The target is epididymal-specific lipocalin-8, from Muroidea.

Target sequence: MEARLLSNVCGFFLVFLLQAESTRVELVPEKIAGFWKEVAVASDQKLVLKAQRRVEGLFLTFSGGNVTVKAVYNSSGSCVTESSLGSERDTVGEFAFPGNREIHVLDTDYERYTILKLTLLWQGRNFHVLKYFTRSLENEDEPGFWLFREMTADQGLYMLARHGRCAELLKEGLV

Starting minibinder sequence: MKKFSKEEQKKIFKKIANSDAAIAFFLEYFAFSPYAPIMLKLLNAAPKGTPLPPVDEEAEKEFDELLDEIEKLLQ

Structure prediction before any mutation:
Amino acid sequence: MEARLLSNVCGFFLVFLLQAESTRVELVPEKIAGFWKEVAVASDQKLVLKAQRRVEGLFLTFSGGNVTVKAVYNSSGSCVTESSLGSERDTVGEFAFPGNREIHVLDTDYERYTILKLTLLWQGRNFHVLKYFTRSLENEDEPGFWLFREMTADQGLYMLARHGRCAELLKEGLV
Amino acid sequence: MKKFSKEEQKKIFKKIANSDAAIAFFLEYFAFSPYAPIMLKLLNAAPKGTPLPPVDEEAEKEFDELLDEIEKLLQ
């Protein structure tokens, strides 16, 4: 196979992926409000997958073009929550956070799953992590997980998050 | 609570700042944290010898926890 033909096939694939990524879901932000459990993380950096401290779940609240993200994680047997405030960018589904960080909603059906891309602009370089979330605490086959795997196929690495008590407490409003 | 001398912190910060994997780890570690902005300022300042911004006790704790975890992983 000639190098030109192989390059053209790769070019079509990349254009398809870029078009899919650039075609933002027409998002109604209020509809992703509430509880989300972190189920999977994808990264092109192995070190990301080795983090011991991991958020188990989020609770999202929307008001006045802003999103409040309440995150919960286990710290030495206690469930700790932290909150961050983000503001919607010109592109719907993109939210800016202090420190040149952003959260992009890549896809969601509102009721069962959400796929987020987290970004950081650091000294002129871009970094990202992709995350798969579900409303349910059960680790069932969800309609969005296959899509997440397909969207992250070129990342090369991912892990499934362990189910944790802190996500359960957050969902029940006990933290 | 503080596990690292100022010189040790400076060395670790330089490793983090010069490693794409470590910066991506930082993004994961502080993804939803209100402490990310001050931590980014520390990561920018410490390797350059620039005076560090003042941080409260909770931010310093988060910083030491990050350094402890990432240093073990970079071994």
């Amino acid at each position: 196979m000639e190098a030109r033909l192989l390059s053209n096939v790769c070019g079509f694939f990349l254009v398809f992926l870029l078009q899919a990524e650039s075609t933002r879901v027409e998002l109604v932000p209020e509809k992703i409000a509430g509880f989300w459990k972190e189920v999977a993380v994808a990264s092109d950096q192995k070190l990301v997958l080795k983090a011991q401290r991991r958020v188990e779940g989020l609770f999202l609240t929307f008001s006045g073009g802003n999103v409040t993200v309440k995150a919960v994680y286990n710290s030495s047997g206690s469930c700790v929550t932290e909150s961050s405030l983000g503001s919607e960018r010109d592109t719907v589904g993109e939210f800016a956070f202090p420190g040149n960080r952003e959260i992009h909603v890549l896809d969601t059906d509102y009721e069962r799953y959400t796929i987020l891309k987290l970004t950081l602009l650091w000294q002129g370089r871009n970094f990202h992590v992709l995350k798969y979330f579900t409303r349910s605490l059960e680790n069932e086959d969800e309609p969005g997980f296959w899509l997440f795997r397909e969207m992250t196929a070129d990342q090369g690495l991912y892990m499934l998050a362990r189910h944790g008590r802190c996500a359960e407490l957050l969902k029940e409003g006990l933290v | 609570m503080k596990k690292f001398s100022k010189e040790e912190q400076k060395k670790i910060f330089k490793k983090i700042a010069n490693s794409d994997a470590a910066i991506a780890f930082f993004l994961e570690y502080f993804a939803f944290s209100p402490y990310a902005p001050i931590m980014l300022k520390l990561l920018n300042a410490a390797p350059k010898g620039t005076p560090l911004p003042p941080v409260d006790e909770e931010a310093e704790k988060e910083f030491d926890e990050l350094l402890d975890e990432i240093e073990k992983l970079l071994q």

Every structure and outcome here is a model's prediction, and none has been checked by experiment.

## Candidate 1

Q: What does I23P+F32Y+E69S do? Binder I23, in helix 2, rests on target W122 and F127. Binder F32, in a loop, sits among target V55, L58, V69, I103 and L118, while E69, in helix 4, hydrogen-bonds to target Q52's backbone.

A: Predicted binding is far weaker. Y32 gains a hydrogen bond to target E38, but S69 only grazes Q52. Proline may also strain the helix, and a hydroxyl may suit that greasy pocket poorly.

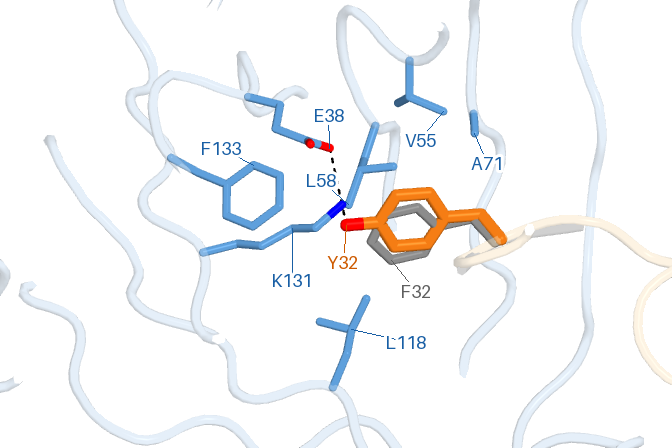
F32Y near target E38, V55 and L58, with the old side chain gray, the new one orange and target residues blue. Each close-up shows one of several predicted models, with close polar atoms joined by dashes; the description keeps to bonds found in a majority of the models.

## Candidate 2

Q: How about A36H+N44A+E62V? In binder helix 3, A36 touches target R101, and N44 touches W122 and hydrogen-bonds to Q123. Binder E62 pairs with target R53 but lies near the like-charged E82.

A: This ranks higher and becomes the working design. H36 hydrogen-bonds to target G99's backbone and reaches L120, A44 keeps only W122, and V62 leaves the interface. Fuller packing or reduced repulsion could explain the gain.

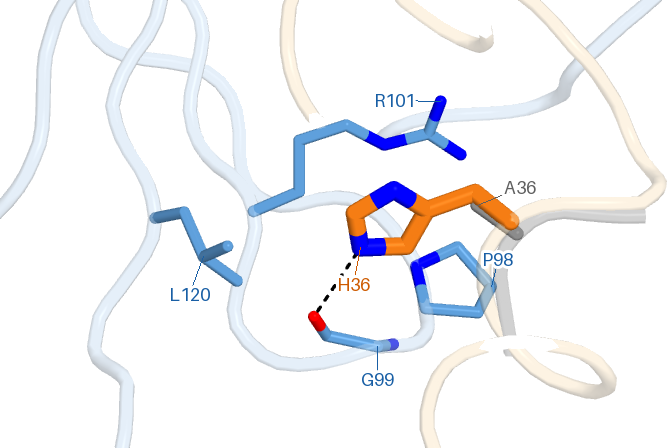
A36H beside target P98, G99, R101 and L120.

## Candidate 3

Q: What happens with D20P+I23M+E28D, all in helix 2? Binder D20 forms a salt bridge with target R125, I23 meets W122 and F127, and E28 bridges to R54 and K131.

A: The candidate ranks far lower. With no reliable predicted pose, there are no contacts to explain why.

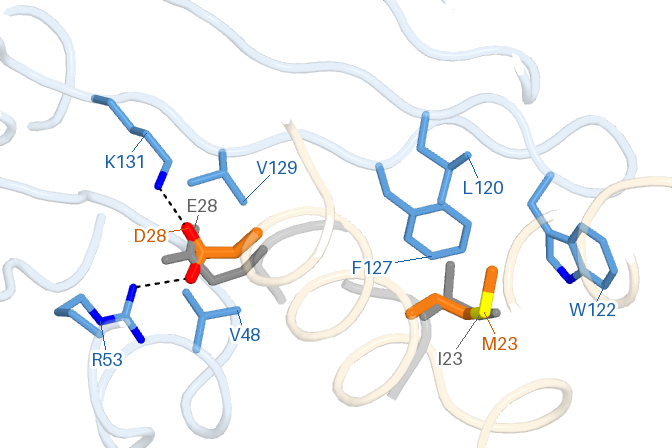
E28D and I23M with target V48, W122, F127 and K131.

## Candidate 4

Q: And A17W+A24D+F32D? Binder A17, in helix 1, brushes target W122 and Q123, A24 touches Q45, and F32 fills its hydrophobic pocket.

A: It is predicted to bind far worse, and its placement is uncertain. Burying a charged aspartate in place of phenylalanine is a plausible cause, though the other substitutions may contribute.

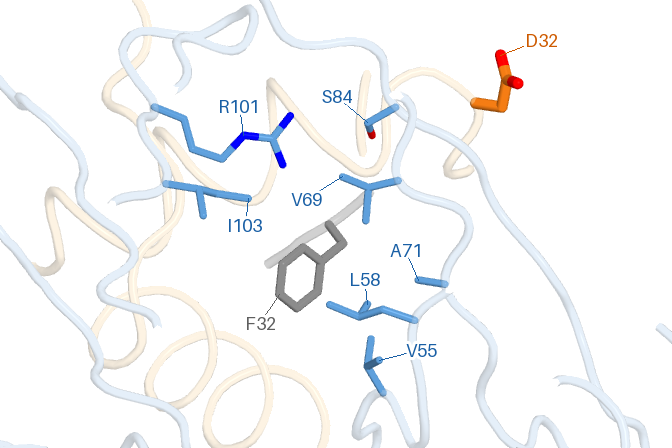
F32D, overlaid on the earlier pose, among target V55, L58, V69 and I103.

## Candidate 5

Q: What about D20P+E28D alone? These again replace the binder acids that pair with target R125, R54 and K131.

A: The ranking is essentially unchanged, and the working design stays. D28 keeps its salt bridges, while P20 loses the one to R125 but rests against R125 and F127. Proline is probably tolerated because this is the start of the helix.

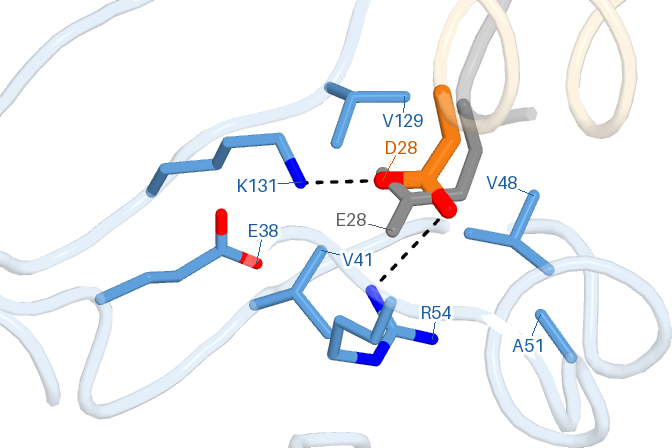
E28D near target E38, V48, R54 and K131.

## Candidate 6

Q: How does A21L+L73V fare? Binder A21, in helix 2, and L73, in helix 4, both touch target L47, and L73 also meets K50.

A: Predicted binding is much weaker. L21 still touches L47, but V73 reaches only K50, and binder H36 loses target L120. Leucine may crowd a tight spot, or valine may be too short.

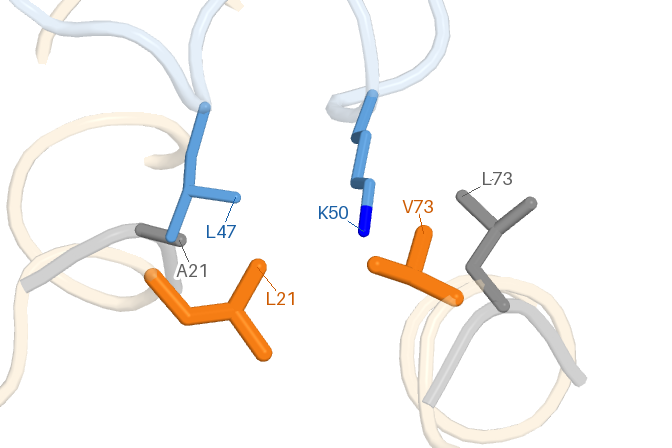
A21L and L73V beside target L47 and K50, with the old binder overlaid on the new pose.

## Candidate 7

Q: What does E28Y+E69H change? Binder E28 holds target R54 and K131 through salt bridges, and E69 bonds to Q52's backbone.

A: It ranks far lower, without a dependable pose. Losing the acids' polar contacts or adding bulky rings could be responsible.

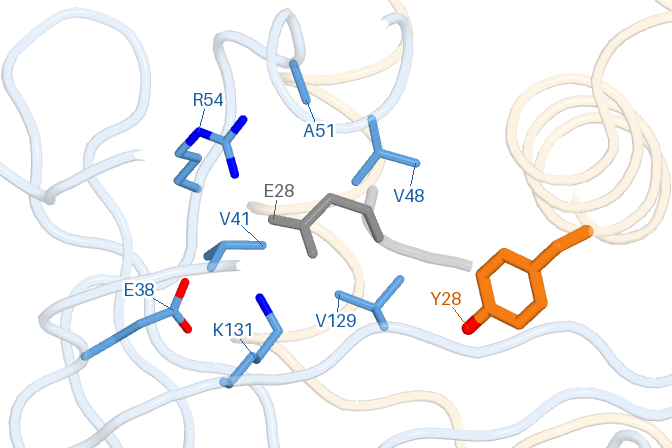
E28Y, overlaid on the earlier pose, near target E38, V48, R54 and K131.

## Candidate 8

Q: What comes of I23M+P47V? Binder I23 lies against target W122 and F127, while binder P47, in helix 3, has no lasting target contact.

A: Predicted binding is stronger, and this is now the working design. M23 keeps the same partners and V47 stays off the interface. Binder A17 gains a backbone hydrogen bond to target R125, and binder F30 meets R53.

Flexible methionine may fit the rings better, or valine may steady the helix. I23M also appeared in candidate 3, so its effect seems to depend on the accompanying substitutions.

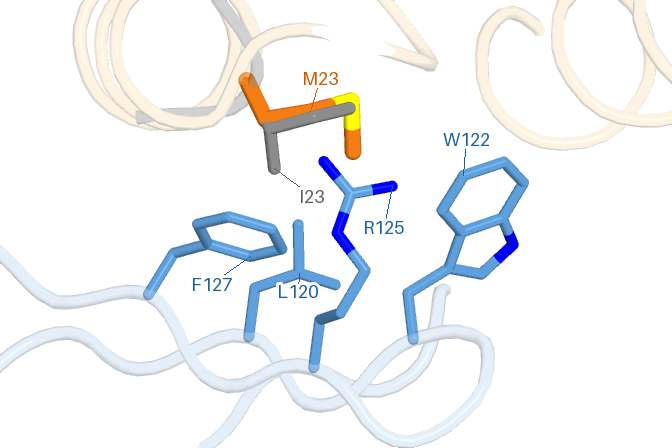
I23M among target L120, W122, R125 and F127.

## Candidate 9

Q: How does A24R+E69K compare? Binder A24 sits against target Q45, and E69 against Q52.

A: The candidate is predicted to bind much worse. R24 gains a salt bridge to target D44, but K69 loses the Q52 hydrogen bond, and binder E28 loses target R54. Added positive charge may be unwelcome on a target surface rich in arginine and lysine.

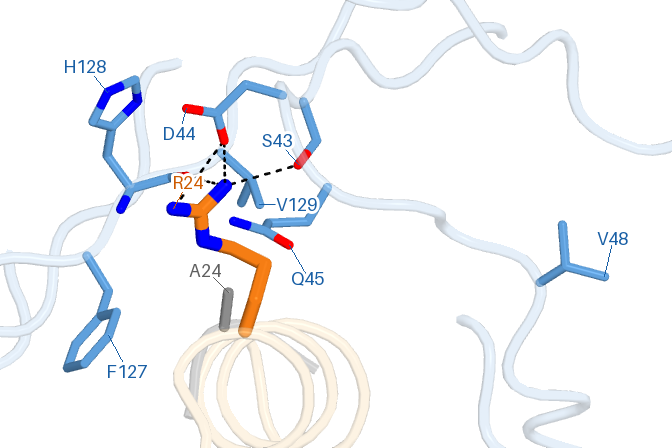
A24R near target D44, Q45 and F127.

## Candidate 10

Q: What about N18E+M23I+A31F? Binder N18 grazes target R125, M23 meets W122 and F127, and loop residue A31 lightly touches V55, R101, L118 and K131.

A: This ranks lower. F31 lies against target R101, E102, I103 and L118, while E18 makes no steady contact. The A17 and F30 contacts gained in candidate 8 disappear, which hints that M23 supports them, although the large new ring could also shift the binder.

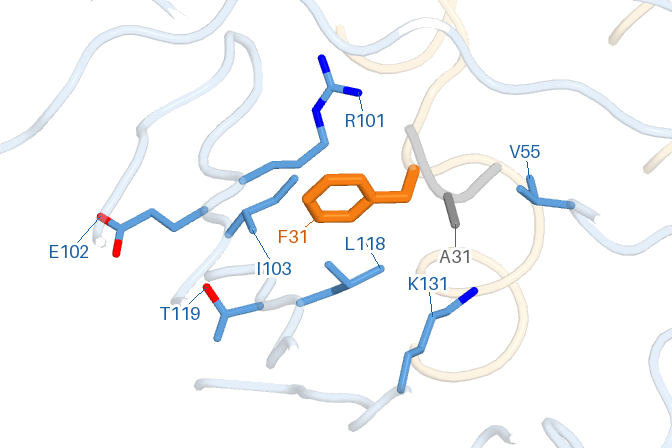
A31F beside target R101, E102, I103 and L118.

## Candidate 11

Q: What is the effect of A17R+F30K? Binder A17 touches target W122 and bonds through its backbone to R125. F30, ending helix 2, rests on target R53 and makes a backbone bond to R101.

A: Predicted binding is far weaker. R17 loses its target contacts. K30 bonds to target Y73 and pairs with E82, but sits close to the positive R53. Both new charges land near target arginines, so repulsion is a likely factor.

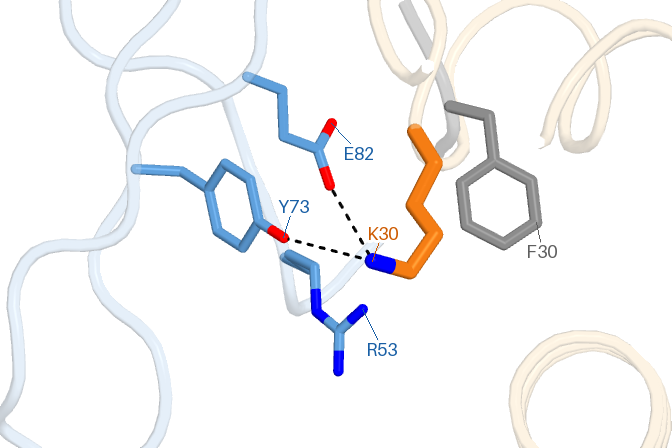
F30K with target R53, Y73 and E82.

## Candidate 12

Q: And F25T+L43Y+E69P? Binder F25, in helix 2, covers target L47 and A51. L43, in helix 3, touches W122, and E69 bonds to Q52.

A: It is predicted to bind worse. Y43 keeps W122, but T25 hardly reaches the target and P69 loses contact. Reduced hydrophobic cover and a proline within helix 4 are both plausible costs.

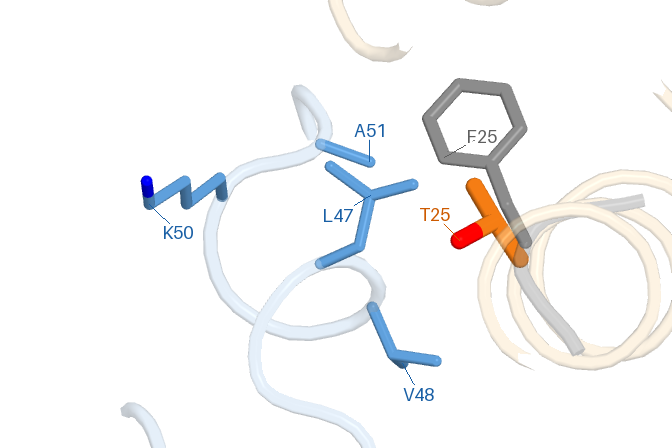
F25T near target L47, V48, K50 and A51.

## Candidate 13

Q: Where does E28M+Y35R land? Binder E28 pairs with target R54 and K131 despite the nearby acid E38, and Y35, in helix 3, leans on target E82.

A: The ranking is lower. M28 meets target V48, A51 and V129, and R35 forms a salt bridge with E82. These gains apparently do not repay the loss of E28's salt bridges or Y35's ring.

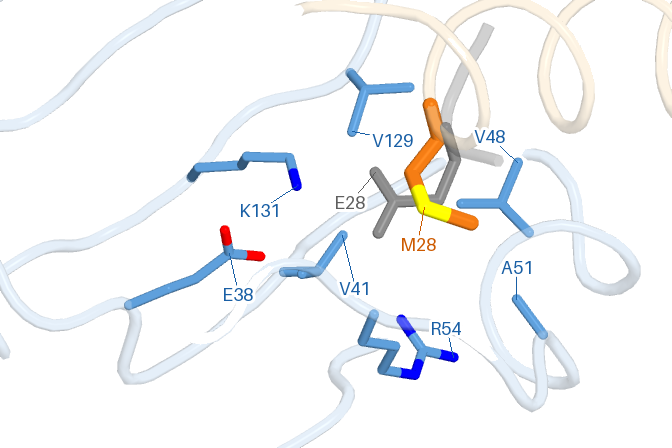
E28M among target V48, A51, R54, V129 and K131.

## Candidate 14

Q: What follows from A24M+F30Y? Binder A24 touches target Q45, while F30 contacts R53 and R101.

A: Predicted binding is weaker. M24 reaches target F127, but Y30 loses R53, and binder H36 loses its bond to target G99. The larger side chains may nudge the binder out of place.

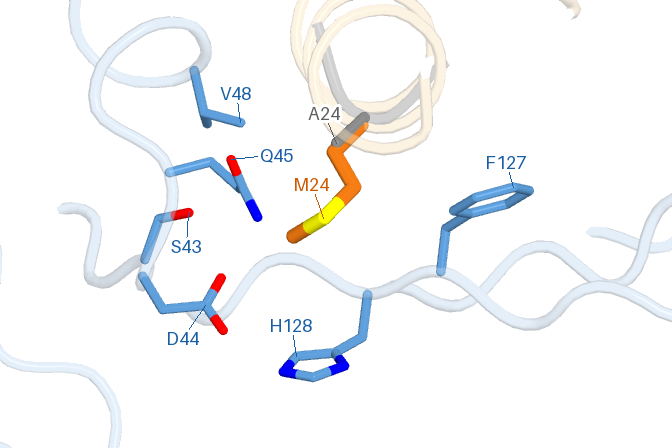
A24M near target Q45, V48 and F127.

## Candidate 15

Q: What does L27Q+F32L do? Binder L27, in helix 2, spans target L118, L120, F127 and V129, and F32 occupies the neighboring pocket.

A: It ranks lower. Q27 keeps only L120 and F127. L32 stays in the pocket but loses target V55, K131 and F133. A polar residue and a smaller one probably fit these hydrophobic surfaces less well.

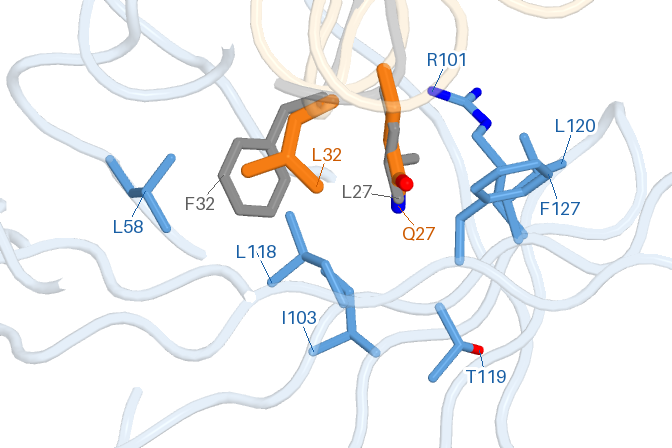
F32L and L27Q with target L58, I103, L118, L120 and F127.

## What the predictions favor

The best design is candidate 8, which carries I23M+A36H+N44A+P47V+E62V. It ranks far higher than the start, and its interface is predicted with confidence.

Final sequence: MKKFSKEEQKKIFKKIANSDAAMAFFLEYFAFSPYHPIMLKLLAAAVKGTPLPPVDEEAEKVFDELLDEIEKLLQ

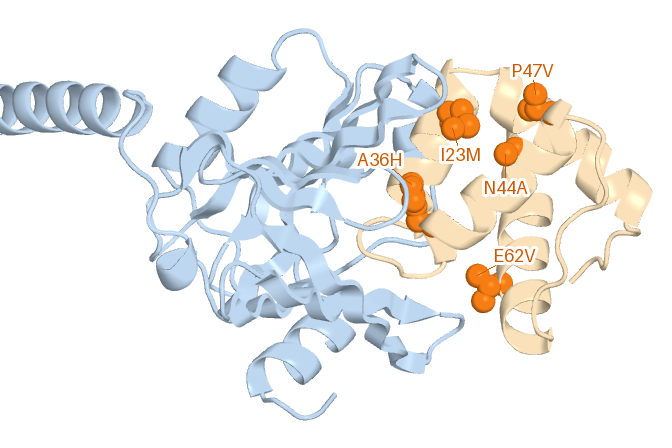
The final complex, with the target pale blue, the binder pale orange and the changed side chains as orange spheres.

Substitutions always came in groups, so each preference is an inference. The predictions favor a hydrophobic center on the binder: F32 in the pocket lined by target V55, L58, V69 and I103, L27 across the strands bearing L118 and F127, and M23 against W122 and F127. Binder F25 and L73 cover target L47, and F30 rests on R53.

Among the binder's polar positions, they favor an acid at 28 for target R54 and K131, glutamate at 69 for Q52's backbone, and histidine at 36 for G99's backbone. The salt bridge from binder D20 appears dispensable.

They disfavor enlarging binder alanines 17, 21, 24 and 31, making positions 25, 27 or 32 smaller or more polar, placing proline within a helix beyond its start, and adding positive charge near the target's arginines and lysines.